# Interface mutations in a minibinder against a MIP18 family-like protein

The site on this Burkholderiales MIP18 family-like domain-containing protein posed a mixed chemical problem: its loops placed aliphatic and aromatic side chains beside polar groups, while its helices presented both acidic and nonpolar residues.

Target sequence: MNESRAAAFARIPYEGPPEWREPVLNALARVVDPEIALTIVDVGLVYGVRLQDRIAAILLTTTSAACPLADSIADDVESELMQVLPAGWAVDLELTWTPEWTPERMSPAARKFMGW

Starting binder: QKYVNPPSPEQRAIAEENVLDQARRRAAERGRTLTAADRAEVLREYHANFDRFYARHFELLPDGRLLRREEPLR

A model of the two together, with the target as the first chain:
Amino acid sequence: MNESRAAAFARIPYEGPPEWREPVLNALARVVDPEIALTIVDVGLVYGVRLQDRIAAILLTTTSAACPLADSIADDVESELMQVLPAGWAVDLELTWTPEWTPERMSPAARKFMGW
Amino acid sequence: QKYVNPPSPEQRAIAEENVLDQARRRAAERGRTLTAADRAEVLREYHANFDRFYARHFELLPDGRLLRREEPLR
Repeated sequence: MNESRAAAFARIPYEGPPEWREPVLNALARVVDPEIALTIVDVGLVYGVRLQDRIAAILLTTTSAACPLADSIADDVESELMQVLPAGWAVDLELTWTPEWTPERMSPAARKFMGW
Repeated sequence: QKYVNPPSPEQRAIAEENVLDQARRRAAERGRTLTAADRAEVLREYHANFDRFYARHFELLPDGRLLRREEPLR
């Protein structure tokens, strides 16, 4: 994991077994926002992660409540997580726009990549 | 800063490869490889999505610079 990814991971609240933090965050980092073409971790769309009671609860957002691609992102998140979670775990996704996403949620590397 | 430049050709090429890489992974999950037509469609969709994102968050000025909107368009 490079410095940029580690910094982006550090910004995501995580509650759960410590040994699962990196595998779960790496899975989320494989999901690409189809509008920006950066990972959802770098765009700052992951508001929180909790692994408890065989449920991986993910709080997600999109760059706008009007984003037509929210379902596609959510499907990709579930698909990537199911590939890494142990048997018997389920994924619980919640989409929210409270608080609203702002460019400040992007990782510093992502903002630099966008020219912001 | 309120004003930014559009993505450079190099930045755009990296972004295009990111969406193509994702498309390759999804196709591989189904036992497929992308054709040239598949890749062109992926890029066309990305360009349309990206243009919509930029229009929502930025106003294109006559001099070619982008002005970040205080409130994104819906």

All structures and outcomes described here were computed, and none was measured. Each step mutated the running best, and mutations were carried forward only where stated.

## Step 1: Y46F+N49S

The Y46F+N49S variant's predicted engagement with the target remained steady. In binder helix 2, F46 kept the tyrosine's contacts with target E35 and A37 and added I36, while S49 still touched E35 but lost L69. These small changes may have cancelled out.

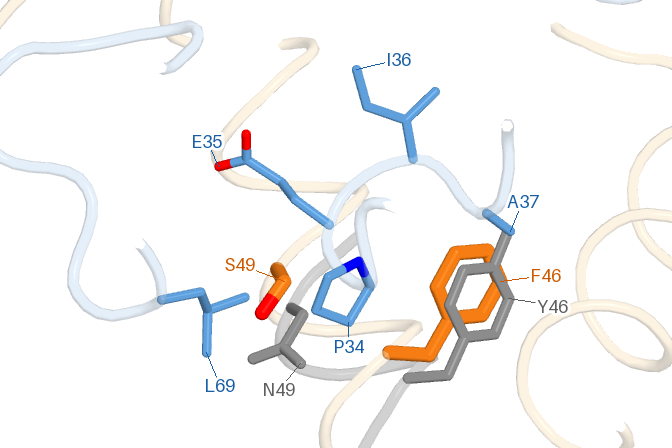
Y46F+N49S near target E35, I36, A37 and L69, with old side chains gray, new ones orange and target residues blue. These views use one predicted model apiece and draw its polar contacts as dashes; the discussion ignores those that don't recur across predictions.

## Step 2: V19E+R68F

The binder with V19E+R68F was a far weaker predicted hit than the running best. Binder V19, in helix 1, had rested on target A37, and binder R68, in strand 2, on target P103. The variant could not be placed reliably; burying a carboxylate against alanine was one plausible cost.

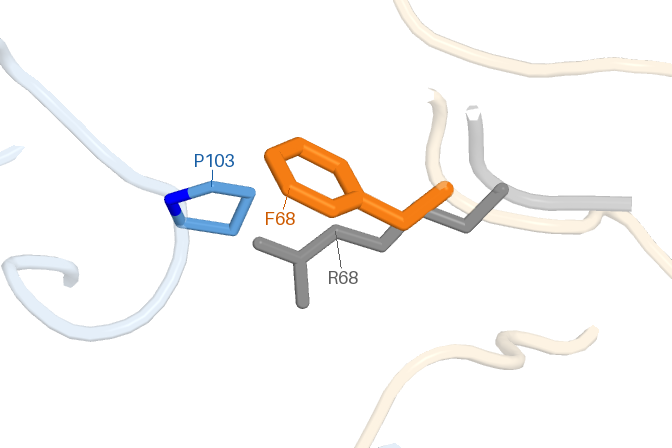
R68F beside target P103.

## Step 3: F53Y+R68K

Following F53Y+R68K, binding was predicted to be worse than for the running best. Binder F53, in helix 2, had nestled among target E35, I36, T63 and W116. The new geometry was uncertain, but a hydroxyl may have fitted poorly there, or lysine may have covered target P103 less well.

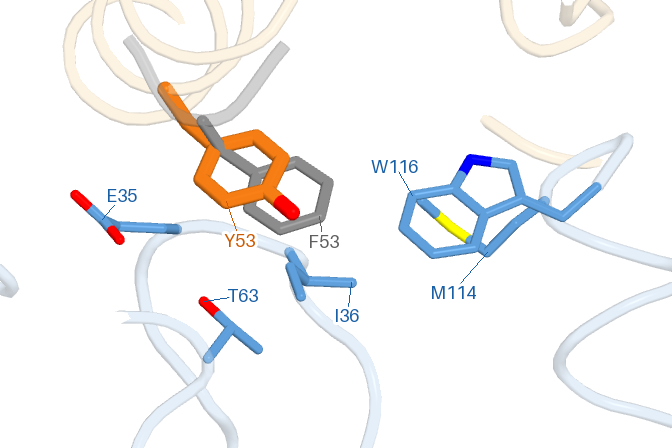
F53Y among target E35, I36, T63 and W116.

## Step 4: I14R+Q22L

The binder bearing I14R+Q22L underperformed the running best in prediction. In helix 1, I14 had touched target F113, and Q22 had hydrogen-bonded to the target's V32 backbone. No dependable structure emerged, although leucine's side chain could not have made that bond, and arginine introduced charge at a nonpolar contact.

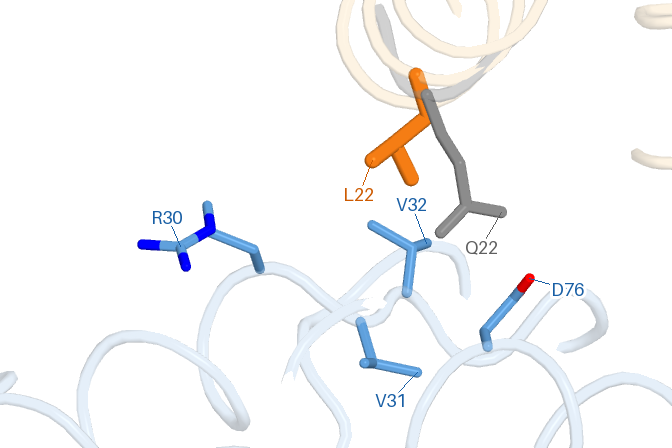
Q22L overlaid on the earlier design's pose, near target V32 and D76.

## Step 5: Q11N+H57W

With Q11N+H57W, predicted engagement intensified greatly, and both mutations were carried forward. Binder N11 preserved the glutamine's packing and hydrogen bond to the backbone of target F113. In helix 2, H57 had touched only target W101, whereas W57 also covered T102 and P103. The broader ring plausibly helped, though it was not tested alone. Elsewhere, binder P7 gained contact with target M114, binder Y54 hydrogen-bonded to target W116, and binder R26 traded its salt bridge with target E80 for a hydrogen bond to S72.

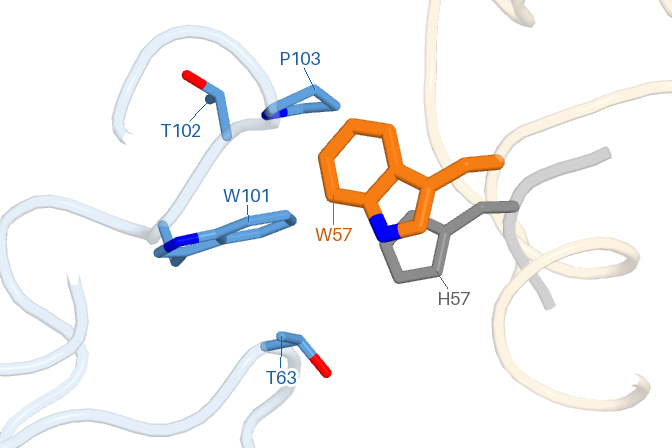
H57W beside target W101, T102 and P103.

## Step 6: A15D+F53K

A15D+F53K gave a much weaker computed hit than the running best. Binder A15 had faced target F113, and F53 had lain against a patch including target I36, W101 and W116. The variant's placement was unresolved, but both mutations put charges where shedding water was probably costly.

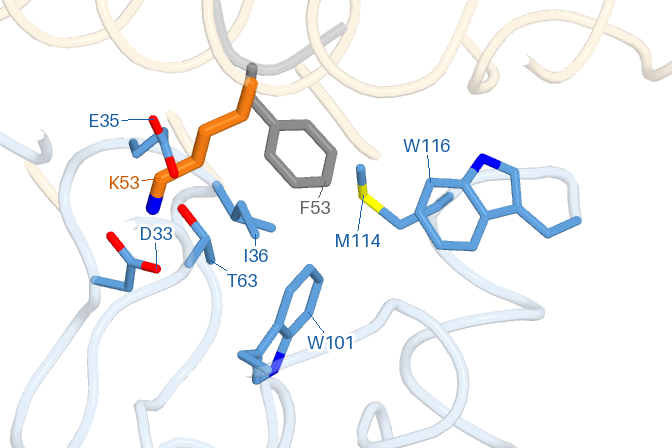
F53K overlaid on the earlier design's pose, near target E35, I36, W101 and W116.

## Step 7: N11Q+F53Y

After N11Q+F53Y, the target was expected to be bound far less well. No reliable complex was obtained. Glutamine at binder position 11 had earlier engaged target F113 just as asparagine did, so suspicion fell more on the added hydroxyl near target I36 and W116.

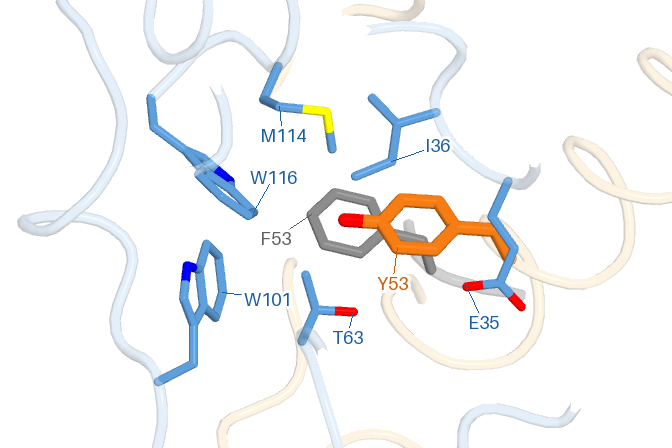
F53Y among target I36, T63, W101 and W116.

## Step 8: N18D+R68E

The binder bearing N18D+R68E was predicted to fall far short of the running best. Binder N18 had hydrogen-bonded to the target's A37 backbone, and R68 by now formed a salt bridge with target E104. The new contacts were uncertain, but aspartate lacked the amide's donor, and glutamate could have repelled E104.

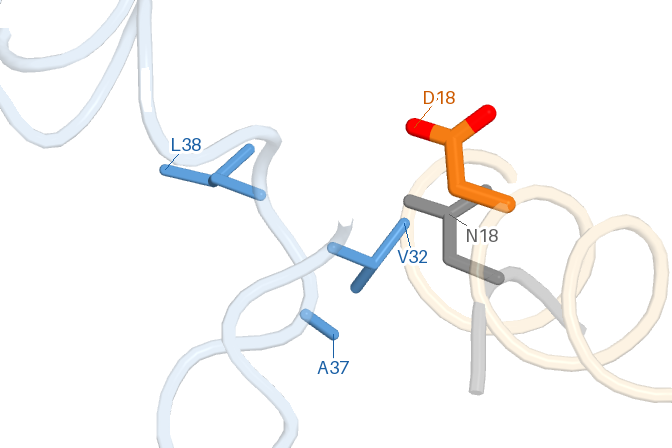
N18D near target V32, A37 and L38.

## Step 9: I14S+A15E

The I14S+A15E variant's predicted engagement faded sharply. Both original helix 1 residues had leaned on target F113. The variant had no trustworthy placement; a small hydroxyl group and a carboxylate were presumably poor cover for that ring.

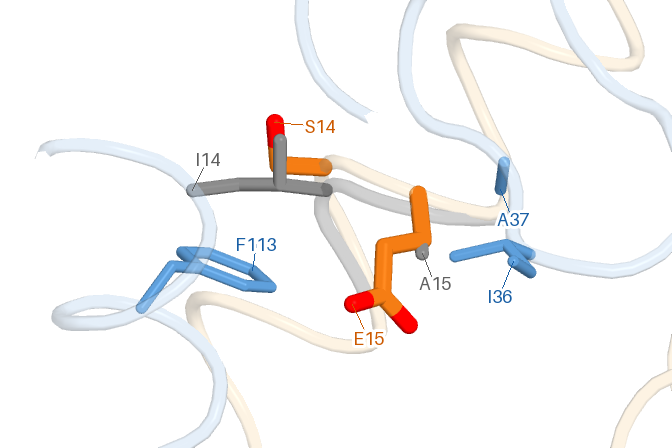
I14S+A15E near target I36, A37 and F113.

## Step 10: R26A+F53L

The binder with R26A+F53L was modelled as a far weaker hit. Alanine removed the helix 1 side chain that had bonded to target S72 and D76, while leucine offered less surface than phenylalanine to target I36, W101 and W116. Either loss could have mattered, and the bound arrangement remained unclear.

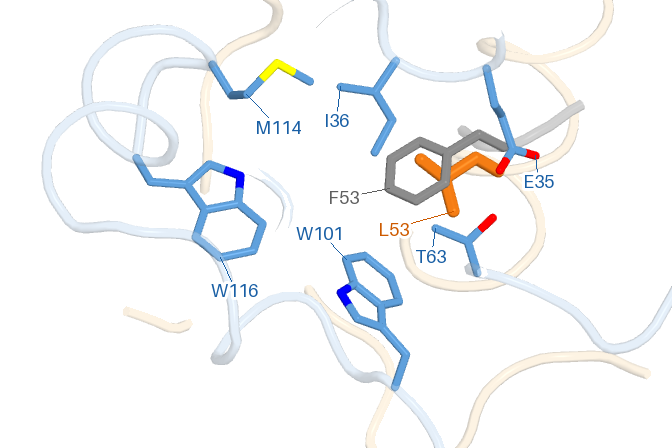
F53L among target I36, T63, W101 and W116.

## Step 11: N49R+F53N

Following N49R+F53N, predicted binding was far worse. Binder N49 had touched target E35, but without a credible structure, pairing of arginine with that acid could not be assessed. Asparagine at binder position 53 probably gave up much of the ring's nonpolar packing.

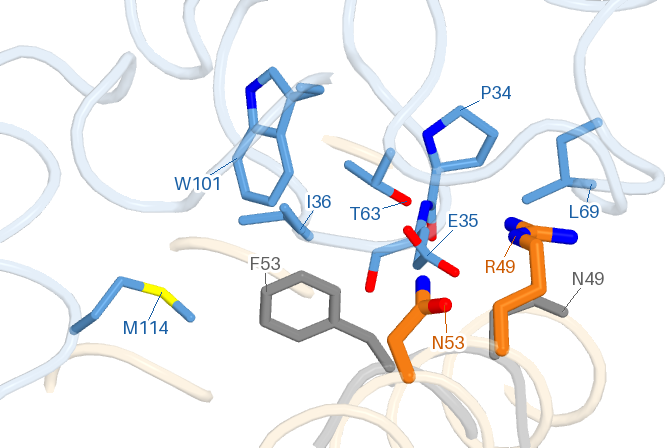
N49R+F53N overlaid on the earlier design's pose, near target E35, I36, L69 and W101.

## Step 12: Q22R+F53Y

The binder bearing Q22R+F53Y greatly underperformed the running best in prediction. Binder R22 kept the bond to the target's V32 backbone, added P34 and S72, and turned a hydrogen bond with D76 into a salt bridge. However, Y53 lost target T63 and W116, and binder Y54 also parted from W116. This loss suggested, as did the earlier F53Y variants, that the hydroxyl was poorly accommodated.

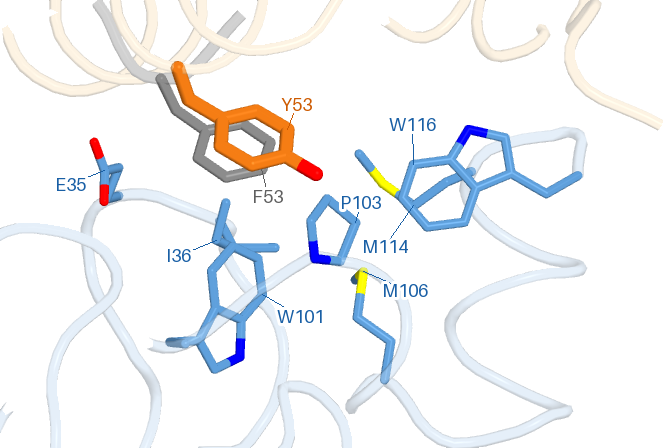
F53Y near target E35, I36, W101 and W116.

## Step 13: N49S+W57Y

With N49S+W57Y, modelled engagement faded markedly. Binder S49 still touched target E35. Y57 retained target W101 and P103 and hydrogen-bonded to the T63 backbone, but lost T102. Because N49S had been tolerated alongside Y46F, the smaller ring was the likelier cause.

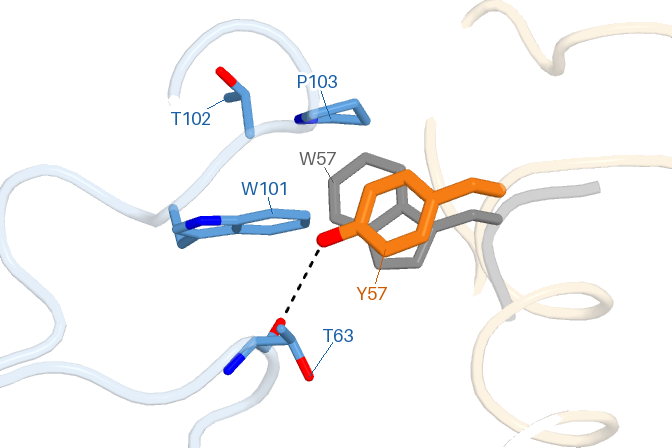
W57Y beside target T63, W101, T102 and P103.

## Step 14: A15L+R25Y

The binder with A15L+R25Y was a stronger predicted hit and became the running best. Where A15 had reached only target F113, L15 also met A37, L38 and M114, apparently filling nonpolar space. Binder Y25 exchanged the arginine's bond to the target's R30 backbone for packing and a hydrogen bond with E80, and binder R26 regained its salt bridge to that acid. Either helix 1 mutation could have contributed.

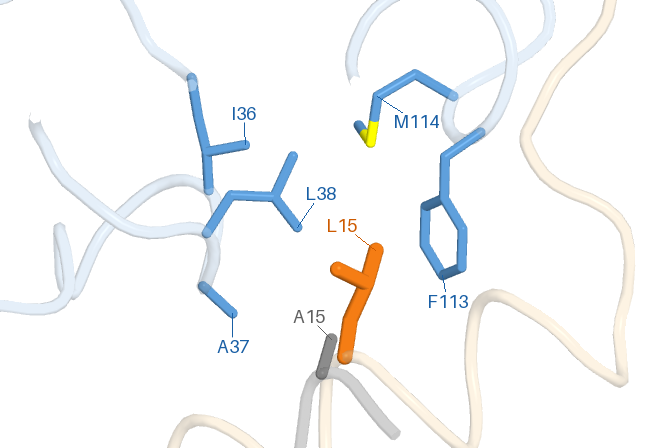
A15L among target A37, L38, F113 and M114.

## Step 15: P7V+Y54I

Following P7V+Y54I, the target was expected to be bound better, and both mutations were kept. Binder V7, in a loop, touched target M114 as proline had. I54, in helix 2, still lay against target W116 but lost the hydrogen bond to it and the contact with M114. The contacts did not explain the gain.

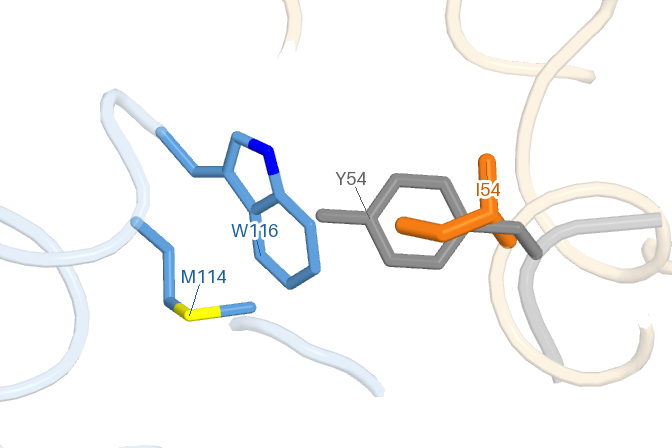
Y54I beside target M114 and W116.

## Step 16: N49Y+F58A

The binder bearing N49Y+F58A was predicted to underperform the running best. Y49 extended beyond target E35 to P68 and L69, but A58, in binder strand 1, lost the phenylalanine's contact with target W116. Uncovering that tryptophan may have outweighed the added packing.

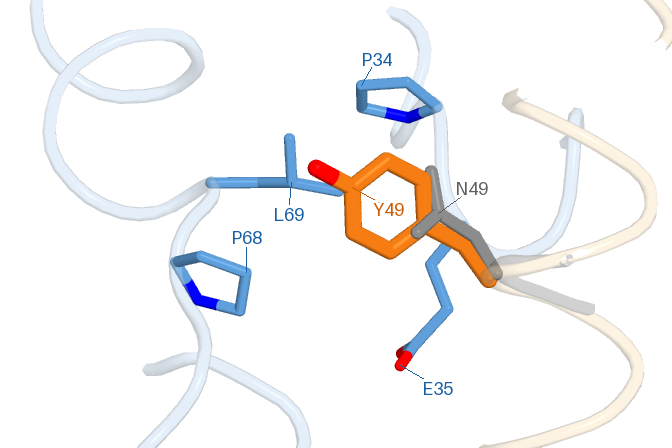
N49Y near target E35, P68 and L69.

## Step 17: N18W+R68Y

The N18W+R68Y variant's computed engagement dropped steeply. Binder W18 touched target L38 instead of bonding to the A37 backbone, and Y68 kept target P103 but lost the E104 salt bridge. Binder Y25 also left target E80. Aromatic bulk seemed a poor substitute for these polar interactions.

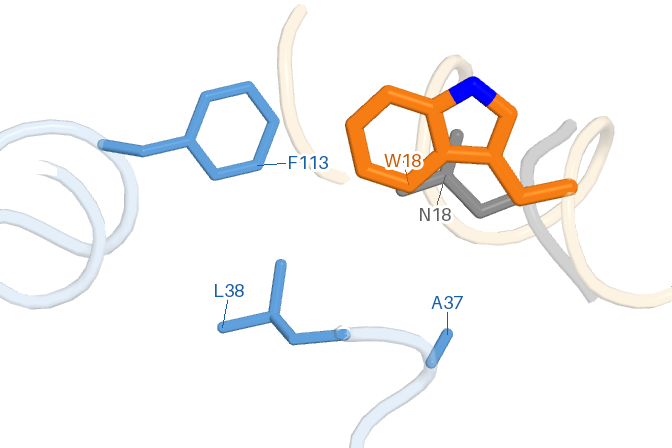
N18W near target A37, L38 and F113.

## Step 18: R56E+W57L

R56E+W57L gave a weaker predicted hit than the running best. In binder helix 2, R56 had paired with target E35 and touched S64, whereas E56 made no lasting contact, perhaps through repulsion. L57 retained target W101 but no longer spanned T102 and P103.

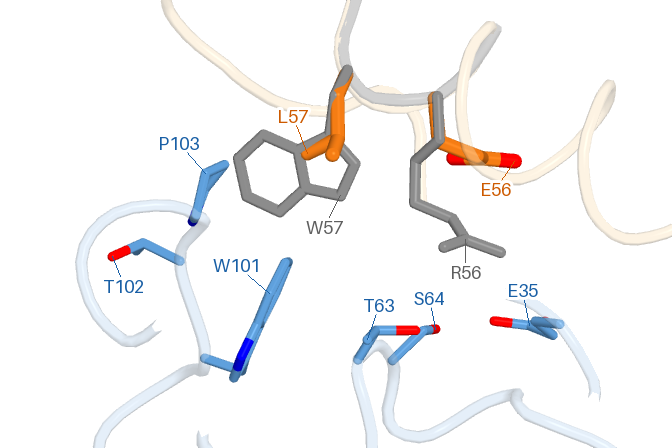
R56E+W57L near target E35, S64, W101 and P103.

## Step 19: V4Y+R26H

Following V4Y+R26H, predicted binding was about as good as for the running best, which was retained. In the binder's N-terminal loop, Y4 met target W116 as valine had. H26 replaced salt bridges to target D76 and E80 with a hydrogen bond to D76, suggesting that those bridges were dispensable here.

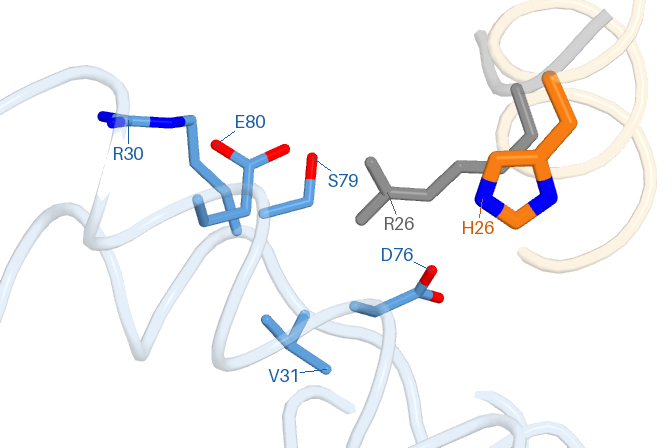
R26H near target D76, S79 and E80.

## What the target wanted from a binder

The best design overall carried P7V+Q11N+A15L+R25Y+Y54I+H57W. It ranked far above the start in prediction, and its interface was modelled with confidence.

Final binder: QKYVNPVSPENRAILEENVLDQARYRAAERGRTLTAADRAEVLREYHANFDRFIARWFELLPDGRLLRREEPLR

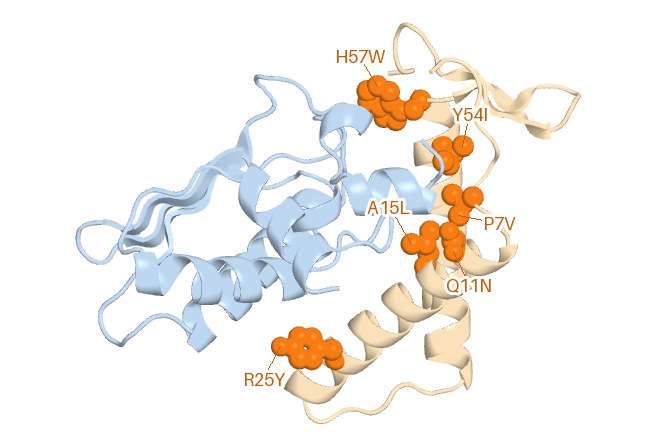
The final complex, with the target pale blue, the binder pale orange and side chains differing from the start as orange spheres.

Because mutations came in pairs, preferences at single positions remained inferences. The predictions favored nonpolar coverage: binder F53 against target I36, W101 and W116; tryptophan at 57 across target W101 to P103; aliphatic residues at 14 and 15 on target F113; and binder I54 and F58 on target W116. Around these, they favored binder amides at 11 and 18 for backbone hydrogen bonds, arginines at 56 and 68 opposite target E35 and E104, and hydrogen-bond donors at 25 and 26 facing target E80 and D76.

Binder positions 4, 46 and 49 appeared more tolerant. The predictions disfavored variants with any tested replacement of F53, with acids at 15, 18, 19, 56 or 68, or with smaller side chains at 57 or 58.